# Sequence Changes in a Minibinder Against Major Tail Protein

The target is Major tail protein, possibly a single domain of it.

Target sequence: MANPGPKMLNTANRRLDWVPTIANMKSPTAAELNAGVNLTCRVTVANYQFGITGTNIVTDPSPCDSIEAGAPGMDTLEAGFDMFRFKTTAQDIPWTTFTGKDIPGFLVERIGQVADGEDPADIPYAAADEVAIMDVLTLSPRTLSPATAGYEKFNQSFAPQAFEPRAIVAGP

Starting minibinder, the first reference: SYYFSRSSSRARRMLIRLRNYIRRLRRSGDGEEFARLAIERFRYFIREYRRRYGEDLSYLLDFDQ

Backbone model:
Amino acid sequence: MANPGPKMLNTANRRLDWVPTIANMKSPTAAELNAGVNLTCRVTVANYQFGITGTNIVTDPSPCDSIEAGAPGMDTLEAGFDMFRFKTTAQDIPWTTFTGKDIPGFLVERIGQVADGEDPADIPYAAADEVAIMDVLTLSPRTLSPATAGYEKFNQSFAPQAFEPRAIVAGP
Amino acid sequence: SYYFSRSSSRARRMLIRLRNYIRRLRRSGDGEEFARLAIERFRYFIREYRRRYGEDLSYLLDFDQ
Repeated sequence: MANPGPKMLNTANRRLDWVPTIANMKSPTAAELNAGVNLTCRVTVANYQFGITGTNIVTDPSPCDSIEAGAPGMDTLEAGFDMFRFKTTAQDIPWTTFTGKDIPGFLVERIGQVADGEDPADIPYAAADEVAIMDVLTLSPRTLSPATAGYEKFNQSFAPQAFEPRAIVAGP
Repeated sequence: SYYFSRSSSRARRMLIRLRNYIRRLRRSGDGEEFARLAIERFRYFIREYRRRYGEDLSYLLDFDQ
């Protein structure tokens, strides 16, 4: 087997945004995405949950089948993050953004697709980027108890409504 | 979508909470583009509410009330 090339690292390789409006989830515009709140450096990797966590297998064999073939059923989606608190109100963007439950919006995740040496959080979304988009409602923010020395955090979780795992960004 | 799949009262509650959220964003002054786009989504939801339930909630677009 020929060498498939280098694997992609999973550290410092994602951008995550909270976006108020996307007209077409299969083809969001860069303008829509870049107007969001950049959460990338405001969440911790602990308890990072975004995407499909399972898919049911549906079976309905016919009298002609010699085996019970399965078909894909419903996907189980999850979205939730532990977010940092920051010292000043102007800095404390997660807390001023997520103020209560039942707020509709979109979570957008881009994996990679930036040049070597670039910080993914700093690179705006651009045409032809591939992103995952989840249409969600907020759940109540939950302040987390401190476990050991560390930063103050709260959990912000979401009720998924729809998911487009491989949307292609349209210009601008 | 969960927004409009169950009852008019749940959909209306979501609209009121989104309206209050937008009002907070406008008062802060930061994220003016975000707030403008959130308002566009709110208008879409008002149209969908009217289409599904027959009630016109456009009066909620006056965020200064």

Every structure and every change in binding reported here is the output of a computational model; none has been observed in an experiment.

## 1. Arg17 and Glu32

This step makes two substitutions: lysine in place of Arg17 and proline in place of Glu32. Arg17, on the binder's first helix, packs on the target's Lys101 and Asp102 and forms a salt bridge with Asp102, despite the like charge of Lys101 nearby. Glu32, on the second helix, has no steady target contact.

With both substitutions introduced, the predicted verdict for binding is a large impairment, and the reference stays as it is. The model no longer places either residue reliably against the target. Lysine keeps the positive charge, whereas proline tends to disrupt helices, so the proline is the likelier suspect, although this step cannot separate the two.

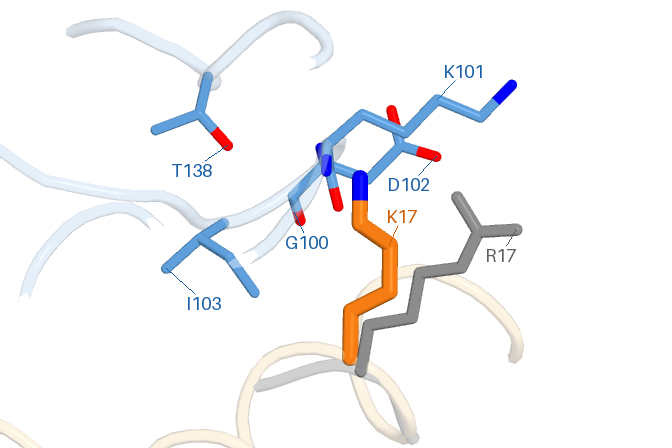
Close-up of lysine in place of Arg17, laid onto the earlier design's pose, with the old side chain in gray, the new one in orange and target residues including Lys101 and Asp102 in blue. These views use one predicted model apiece and draw its polar contacts as dashes; the description keeps to bonds found in a majority of the models.

## 2. Glu33

The single substitution is valine in place of Glu33. This second-helix residue packs on the target's Ala35.

The change is predicted to hurt binding badly, and the reference is kept. The model finds no dependable placement for Val33. The contacts do not explain so large a loss: a nonpolar side chain facing an alanine would not ordinarily seem out of place.

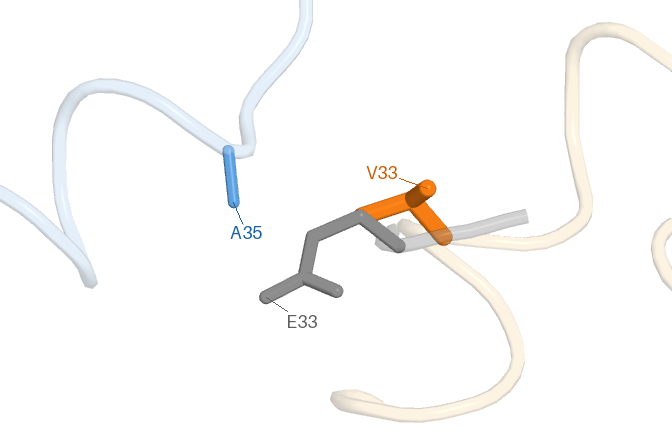
Close-up of valine in place of Glu33, with the target's Ala35.

## 3. Tyr2

Here phenylalanine takes the place of Tyr2, in the loop at the start of the binder. The tyrosine packs on the target's Gln161.

The predicted change in binding is essentially none, and the reference does not move. Phe2 makes no steady contact with the target. The substitution removes only a hydroxyl group, and the model appears to place little value on it, or on the Gln161 contact, in this setting.

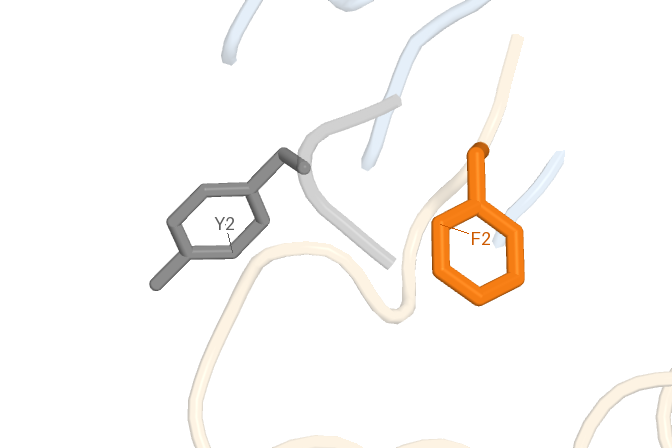
Close-up of phenylalanine in place of Tyr2, with the old binder laid onto the new pose and no target residue close enough to be drawn.

## 4. Tyr2 and Leu18

This step combines phenylalanine in place of Tyr2 with phenylalanine in place of Leu18. In the reference, Tyr2 packs on the target's Gln161, and Leu18, on the first helix, packs on Pro104.

The complex with the doubly substituted binder is predicted to be tighter than the reference, and both substitutions are carried forward. Phe18 still packs on Pro104, while Phe2 lightly touches Asp135 and Gln161. Since the change at position 2 is neutral on its own, the gain probably depends on Phe18, whose larger aromatic side chain offers Pro104 more nonpolar surface. A joint effect remains possible.

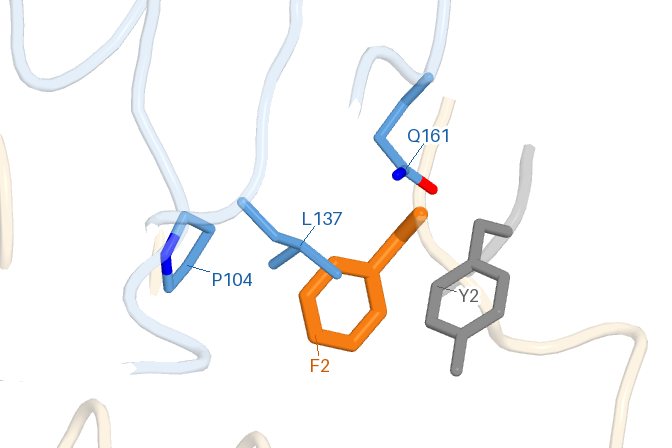
Close-up of phenylalanine in place of Tyr2, with the old binder laid onto the new pose and the target's Pro104, Leu137 and Gln161.

## 5. Ser1, Tyr3, Met14 and Phe34

Four substitutions are made together: methionine in place of Ser1, phenylalanine in place of Tyr3, aspartate in place of Met14 and isoleucine in place of Phe34. Ser1 has no steady target contact. Tyr3 packs on the target's Leu137 and Gln161, and Met14 on Asp102 and Leu137. Phe34, on the second helix, packs on Trp18, Pro20, Gly36 and Val37.

Following these substitutions, the complex shows severely impaired predicted binding, and the reference is unchanged. None of the four new residues is placed with confidence. Aspartate at position 14 would bring a negative charge near the target's Asp102, a plausible contributor, but the individual effects cannot be separated.

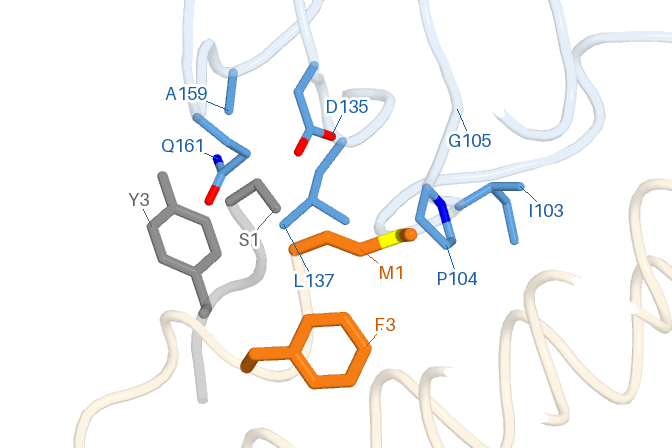
Close-up of phenylalanine in place of Tyr3 and methionine in place of Ser1, laid onto the earlier design's pose, with target residues including Pro104, Asp135, Leu137 and Gln161.

## 6. Phe2 and Tyr53

Tyrosine replaces Phe2, and histidine replaces Tyr53 on the second helix. Phe2 makes only light contact with the target's Asp135 and Gln161; Tyr53 has no steady target contact.

On balance, this variant looks like a large step backward in the predictions, and the reference stands. Neither new residue has a trustworthy position. The contacts at stake are too slight to account for the size of the loss, and the step does not show which substitution is responsible.

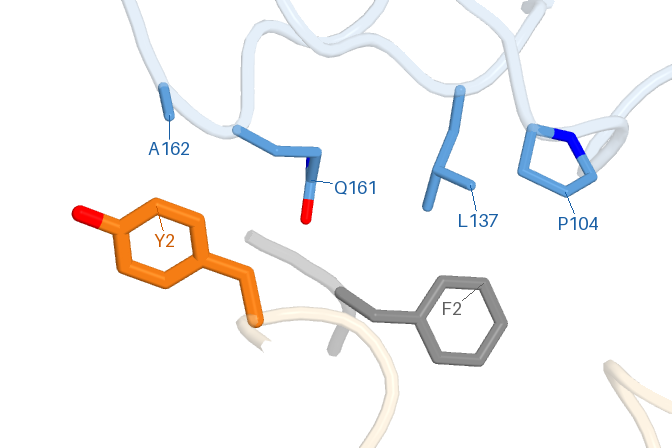
Close-up of tyrosine in place of Phe2, with the target's Pro104, Leu137, Gln161 and Ala162.

## 7. Met14

The substitution is isoleucine in place of Met14. On the first helix, the methionine packs on the target's Asp102 and Leu137.

With isoleucine introduced, the predicted verdict for binding is an improvement, and the variant becomes the reference. Ile14 packs on the same two residues. It preserves the nonpolar character that suits Leu137, but the contacts do not show why it should surpass methionine.

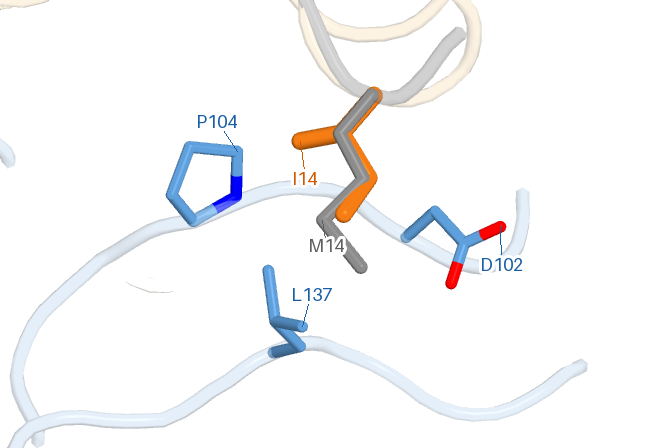
Close-up of isoleucine in place of Met14, with the target's Asp102, Pro104 and Leu137.

## 8. Ser28, Glu33, Leu37 and Glu40

This step introduces isoleucine in place of Ser28, valine in place of Glu33, glycine in place of Leu37 and arginine in place of Glu40. Ser28, in the loop between the helices, and Glu40 have no steady target contact. Glu33 lightly touches the target's Ala35, and Leu37 packs on Pro20 and Thr21.

The combined change is predicted to help binding, and all four substitutions enter the reference. Val33 now packs on Ala35, Ile28 lightly touches Thr96, and Arg40 lightly touches Thr21. Gly37 keeps only a light contact with Pro20 and Thr21. Elsewhere, Phe34 gains packing on Val19, while Arg17 loses its packing on Asp102. Valine at position 33 is predicted to be harmful alone in the starting design, so its effect seems to depend on its surroundings. The gain belongs to the set, not to any one member.

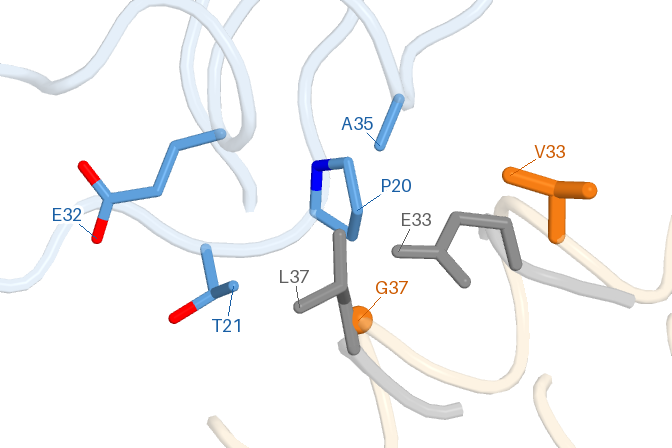
Close-up of glycine in place of Leu37 and valine in place of Glu33, with the target's Pro20, Thr21, Glu32 and Ala35.

## 9. Ile14, Tyr21, Leu25 and Phe34

The four substitutions are histidine in place of Ile14, leucine in place of Tyr21, serine in place of Leu25 and tryptophan in place of Phe34. Ile14 packs on the target's Asp102 and Leu137. Tyr21 hydrogen-bonds to Trp18 and to the backbone of Thr97, and packs on Ile103. Leu25 lightly touches Thr96. Phe34 packs on Trp18, Val19, Pro20, Gly36 and Val37.

The predicted change in binding is a large decrease, and the reference is retained. The model loses confidence in the whole set of contacts. Leucine cannot replace the hydrogen bonds made by the Tyr21 side chain, which may be part of the cost, but the other three changes are not excluded.

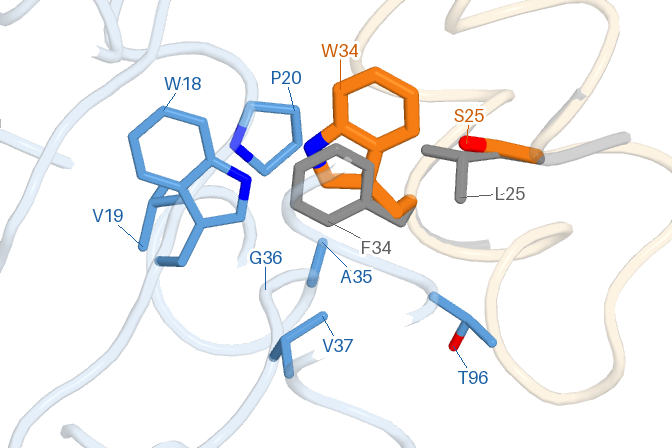
Close-up of tryptophan in place of Phe34 and serine in place of Leu25, laid onto the earlier design's pose, with target residues including Trp18, Pro20, Val37 and Thr96.

## 10. Ser5 and Gln65

Histidine replaces Ser5 in the first loop, and asparagine replaces Gln65 at the end of the chain. Neither original residue has a steady target contact.

The complex with this variant is predicted to bind about as tightly as the reference, which remains in place. His5 lightly touches the target's Leu137 and Gln161, and Asn65 touches nothing steadily. Such marginal contact is consistent with little effect.

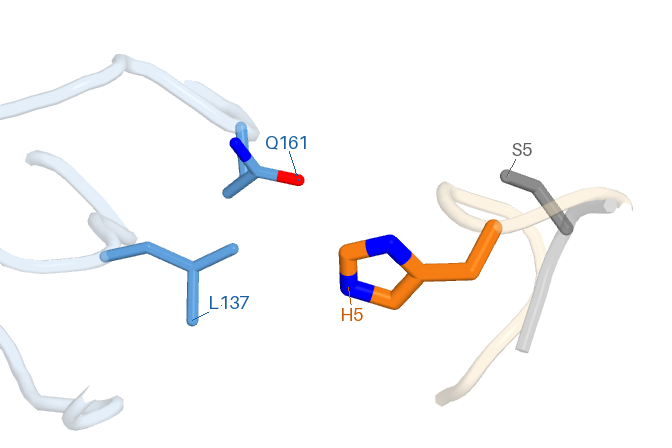
Close-up of histidine in place of Ser5, with the target's Leu137 and Gln161.

## 11. Tyr3, Leu25, Phe34 and Arg41

This step makes phenylalanine substitutions in place of Tyr3 and Leu25, with valine in place of Phe34 and glutamine in place of Arg41. Tyr3 packs on the target's Pro104, Asp135, Leu137 and Gln161, and hydrogen-bonds to Asp135 and the backbone of Val136. Leu25 lightly touches Thr96. Phe34 packs on Trp18, Val19, Pro20, Gly36 and Val37. Arg41, on the second helix, packs on Thr21 and Phe106 and forms a salt bridge with Asp135.

Following these substitutions, predicted binding is greatly impaired, and the reference holds. No reliable interface remains at the four positions. Glutamine has no charge with which to maintain the salt bridge to Asp135, a likely but unisolated part of the loss.

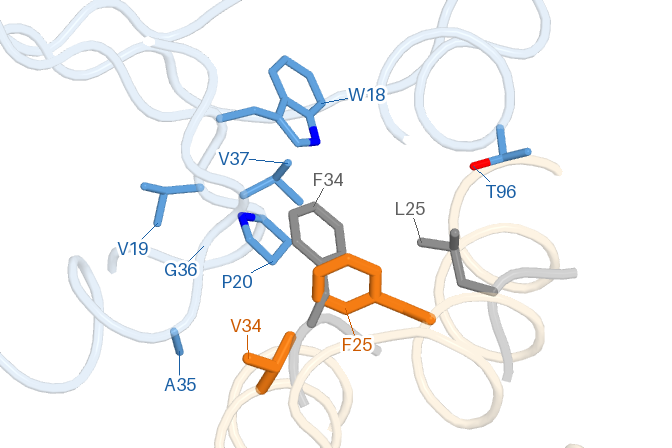
Close-up of valine in place of Phe34 and phenylalanine in place of Leu25, with target residues including Trp18, Pro20, Val37 and Thr96.

## 12. Ser5

Histidine in place of Ser5 is now the only substitution. The serine has no steady target contact.

In the predictions, the variant looks like a wash, and the reference is not replaced. His5 has no steady contact either, which fits the absence of a clear effect.

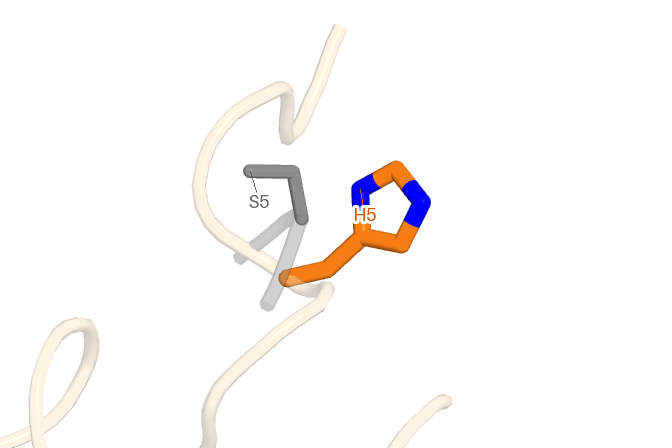
Close-up of histidine in place of Ser5, with no target residue close enough to be drawn.

## 13. Phe18 and Phe34

Leucine replaces Phe18, and alanine replaces Phe34. Phe18 packs on the target's Pro104; Phe34 packs on Trp18, Val19, Pro20, Gly36 and Val37.

With the pair introduced, the predicted verdict for binding is a large impairment, and the reference stays. Neither new side chain is confidently placed. Alanine is far too small to fill the space of a phenylalanine, and leucine at position 18 is already present in the starting design, so the change at position 34 is the stronger suspect. The pair is not separated, however.

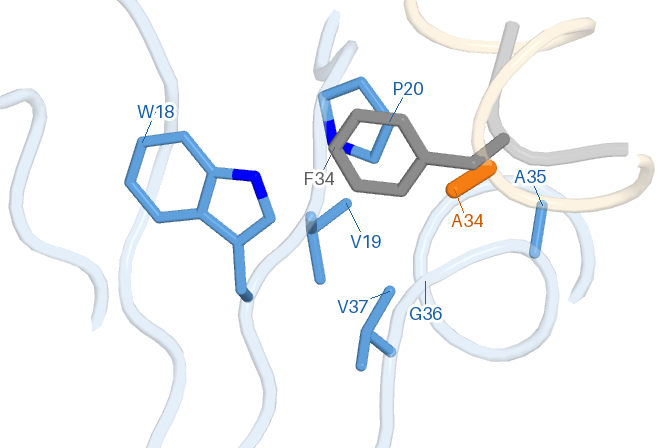
Close-up of alanine in place of Phe34, with target residues including Trp18, Val19, Pro20 and Val37.

## 14. Arg24 and Phe42

Asparagine replaces Arg24 on the first helix, and leucine replaces Phe42 on the second. Arg24 hydrogen-bonds to the target's Thr99 and packs on it; Phe42 has no steady target contact.

The double change is predicted to be neutral for binding, and the reference is kept. Neither Asn24 nor Leu42 touches the target steadily. The shorter asparagine gives up the Thr99 contact, which therefore seems to contribute little, unless the change at Phe42 offsets its loss.

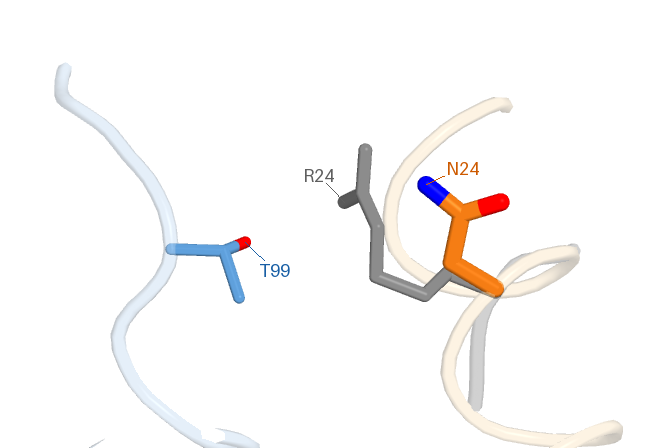
Close-up of asparagine in place of Arg24, with the target's Thr99.

## 15. Phe2, Tyr3, Tyr21 and Gly37

The substitutions are tryptophan in place of Phe2, alanine in place of Tyr3, isoleucine in place of Tyr21 and serine in place of Gly37. Phe2 packs on the target's Gln161 and Ala162. Tyr3 packs on Pro104, Asp135, Leu137 and Gln161, with hydrogen bonds to Asp135 and the backbone of Val136. Tyr21 hydrogen-bonds to Trp18 and the backbone of Thr97, and packs on Ile103. Gly37 lightly touches Pro20 and Thr21.

The predicted change in binding is a large decrease, and the reference is unaffected. The model gives no confident placement for the new residues. Alanine and isoleucine both lack the hydroxyl groups of the tyrosines they replace, so lost hydrogen bonding is a reasonable, though unproven, explanation.

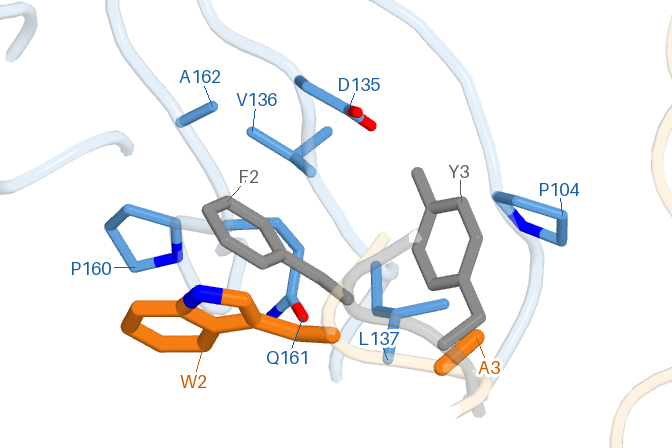
Close-up of alanine in place of Tyr3 and tryptophan in place of Phe2, laid onto the earlier design's pose, with target residues including Asp135, Val136, Leu137 and Gln161.

## 16. Arg17

Lysine in place of Arg17 is tested alone. The arginine packs on the target's Lys101 and forms a salt bridge with Asp102.

The complex with this variant is predicted to be about as tight as the reference, which remains unchanged. Lys17 packs on Asp102 and keeps the salt bridge. Elsewhere, Tyr3 loses its hydrogen bond to the backbone of Val136, and Arg13 loses its salt bridge with Asp102. Retaining the positive charge probably explains the tolerance. The result also strengthens the suspicion that proline at position 32 causes the loss in step 1, although the two backgrounds differ.

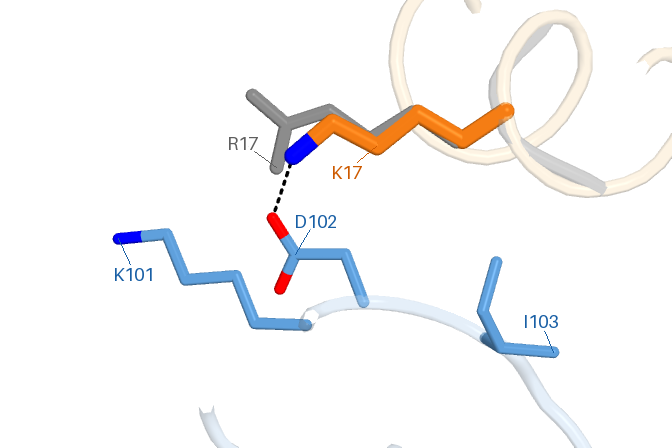
Close-up of lysine in place of Arg17, with the target's Lys101, Asp102 and Ile103.

## 17. Phe34 and Arg40

Asparagine replaces Phe34, and tyrosine replaces Arg40. Phe34 packs on the target's Trp18, Val19, Pro20, Gly36 and Val37, while Arg40 only lightly touches Thr21.

Following the two substitutions, the complex shows severely impaired predicted binding, and the reference stands. Neither residue is placed dependably. Asparagine is smaller and polar, a poor match for a largely nonpolar pocket, which probably matters more than the slight contact at position 40.

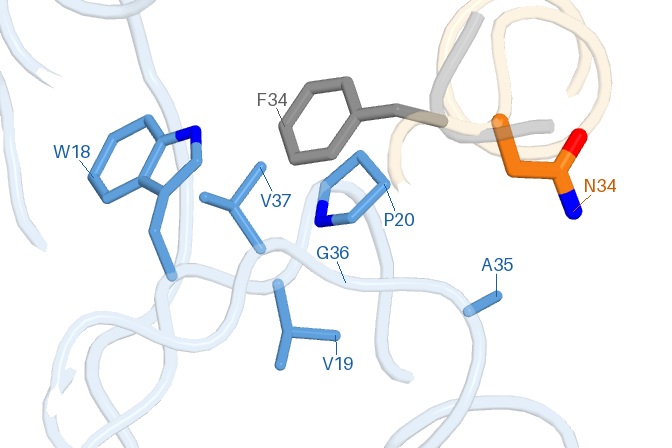
Close-up of asparagine in place of Phe34, with target residues including Trp18, Val19, Pro20 and Val37.

## Final design

The best design overall is the reference established in step 8. It is predicted to bind far better than the starting design, and its modelled interface is confident.

Final sequence: SFYFSRSSSRARRILIRFRNYIRRLRRIGDGEVFARGAIRRFRYFIREYRRRYGEDLSYLLDFDQ

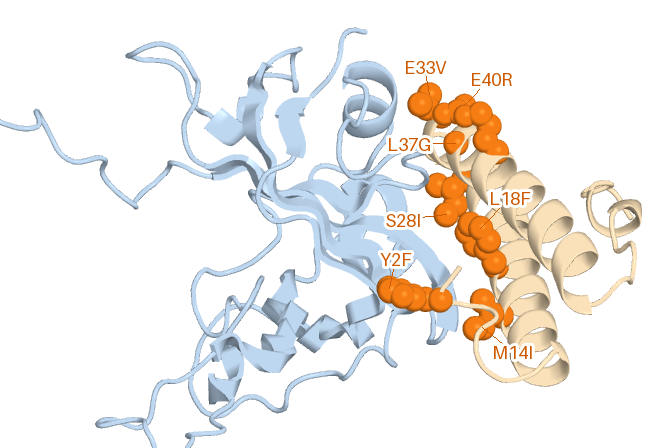
The whole final complex, with the target in pale blue, the binder in pale orange and the side chains that differ from the start shown as orange spheres.

## What this target wants from a binder

The predictions favor a large aromatic side chain at position 34, against the target's Trp18, Val19, Pro20, Gly36 and Val37. Phenylalanine is the safest choice: every variant with isoleucine, tryptophan, valine, alanine or asparagine there fares far worse, though always alongside other changes. Tyrosines at positions 3 and 21 combine packing with hydrogen bonds, and every set that replaces either one also loses heavily. They are best kept, even though neither is tested alone.

Near the target's acidic residues, the predictions favor positive charge. Arginine or lysine serves at position 17, facing Asp102, and Arg41 pairs with Asp135. Position 14, beside Asp102 and Leu137, favors a nonpolar side chain, with isoleucine ahead of methionine. Phenylalanine at position 18 suits Pro104, probably better than leucine. Phenylalanine at position 2 is acceptable, but its separate value is unclear.

Valine at position 33 works only within the step 8 group, so it should not be treated as a portable improvement. Positions 5 and 24 appear tolerant and offer little obvious leverage. The main things to avoid are small or polar replacements at position 34, loss of the tyrosine hydrogen bonds, negative charge near Asp102 and, probably, proline within the second helix.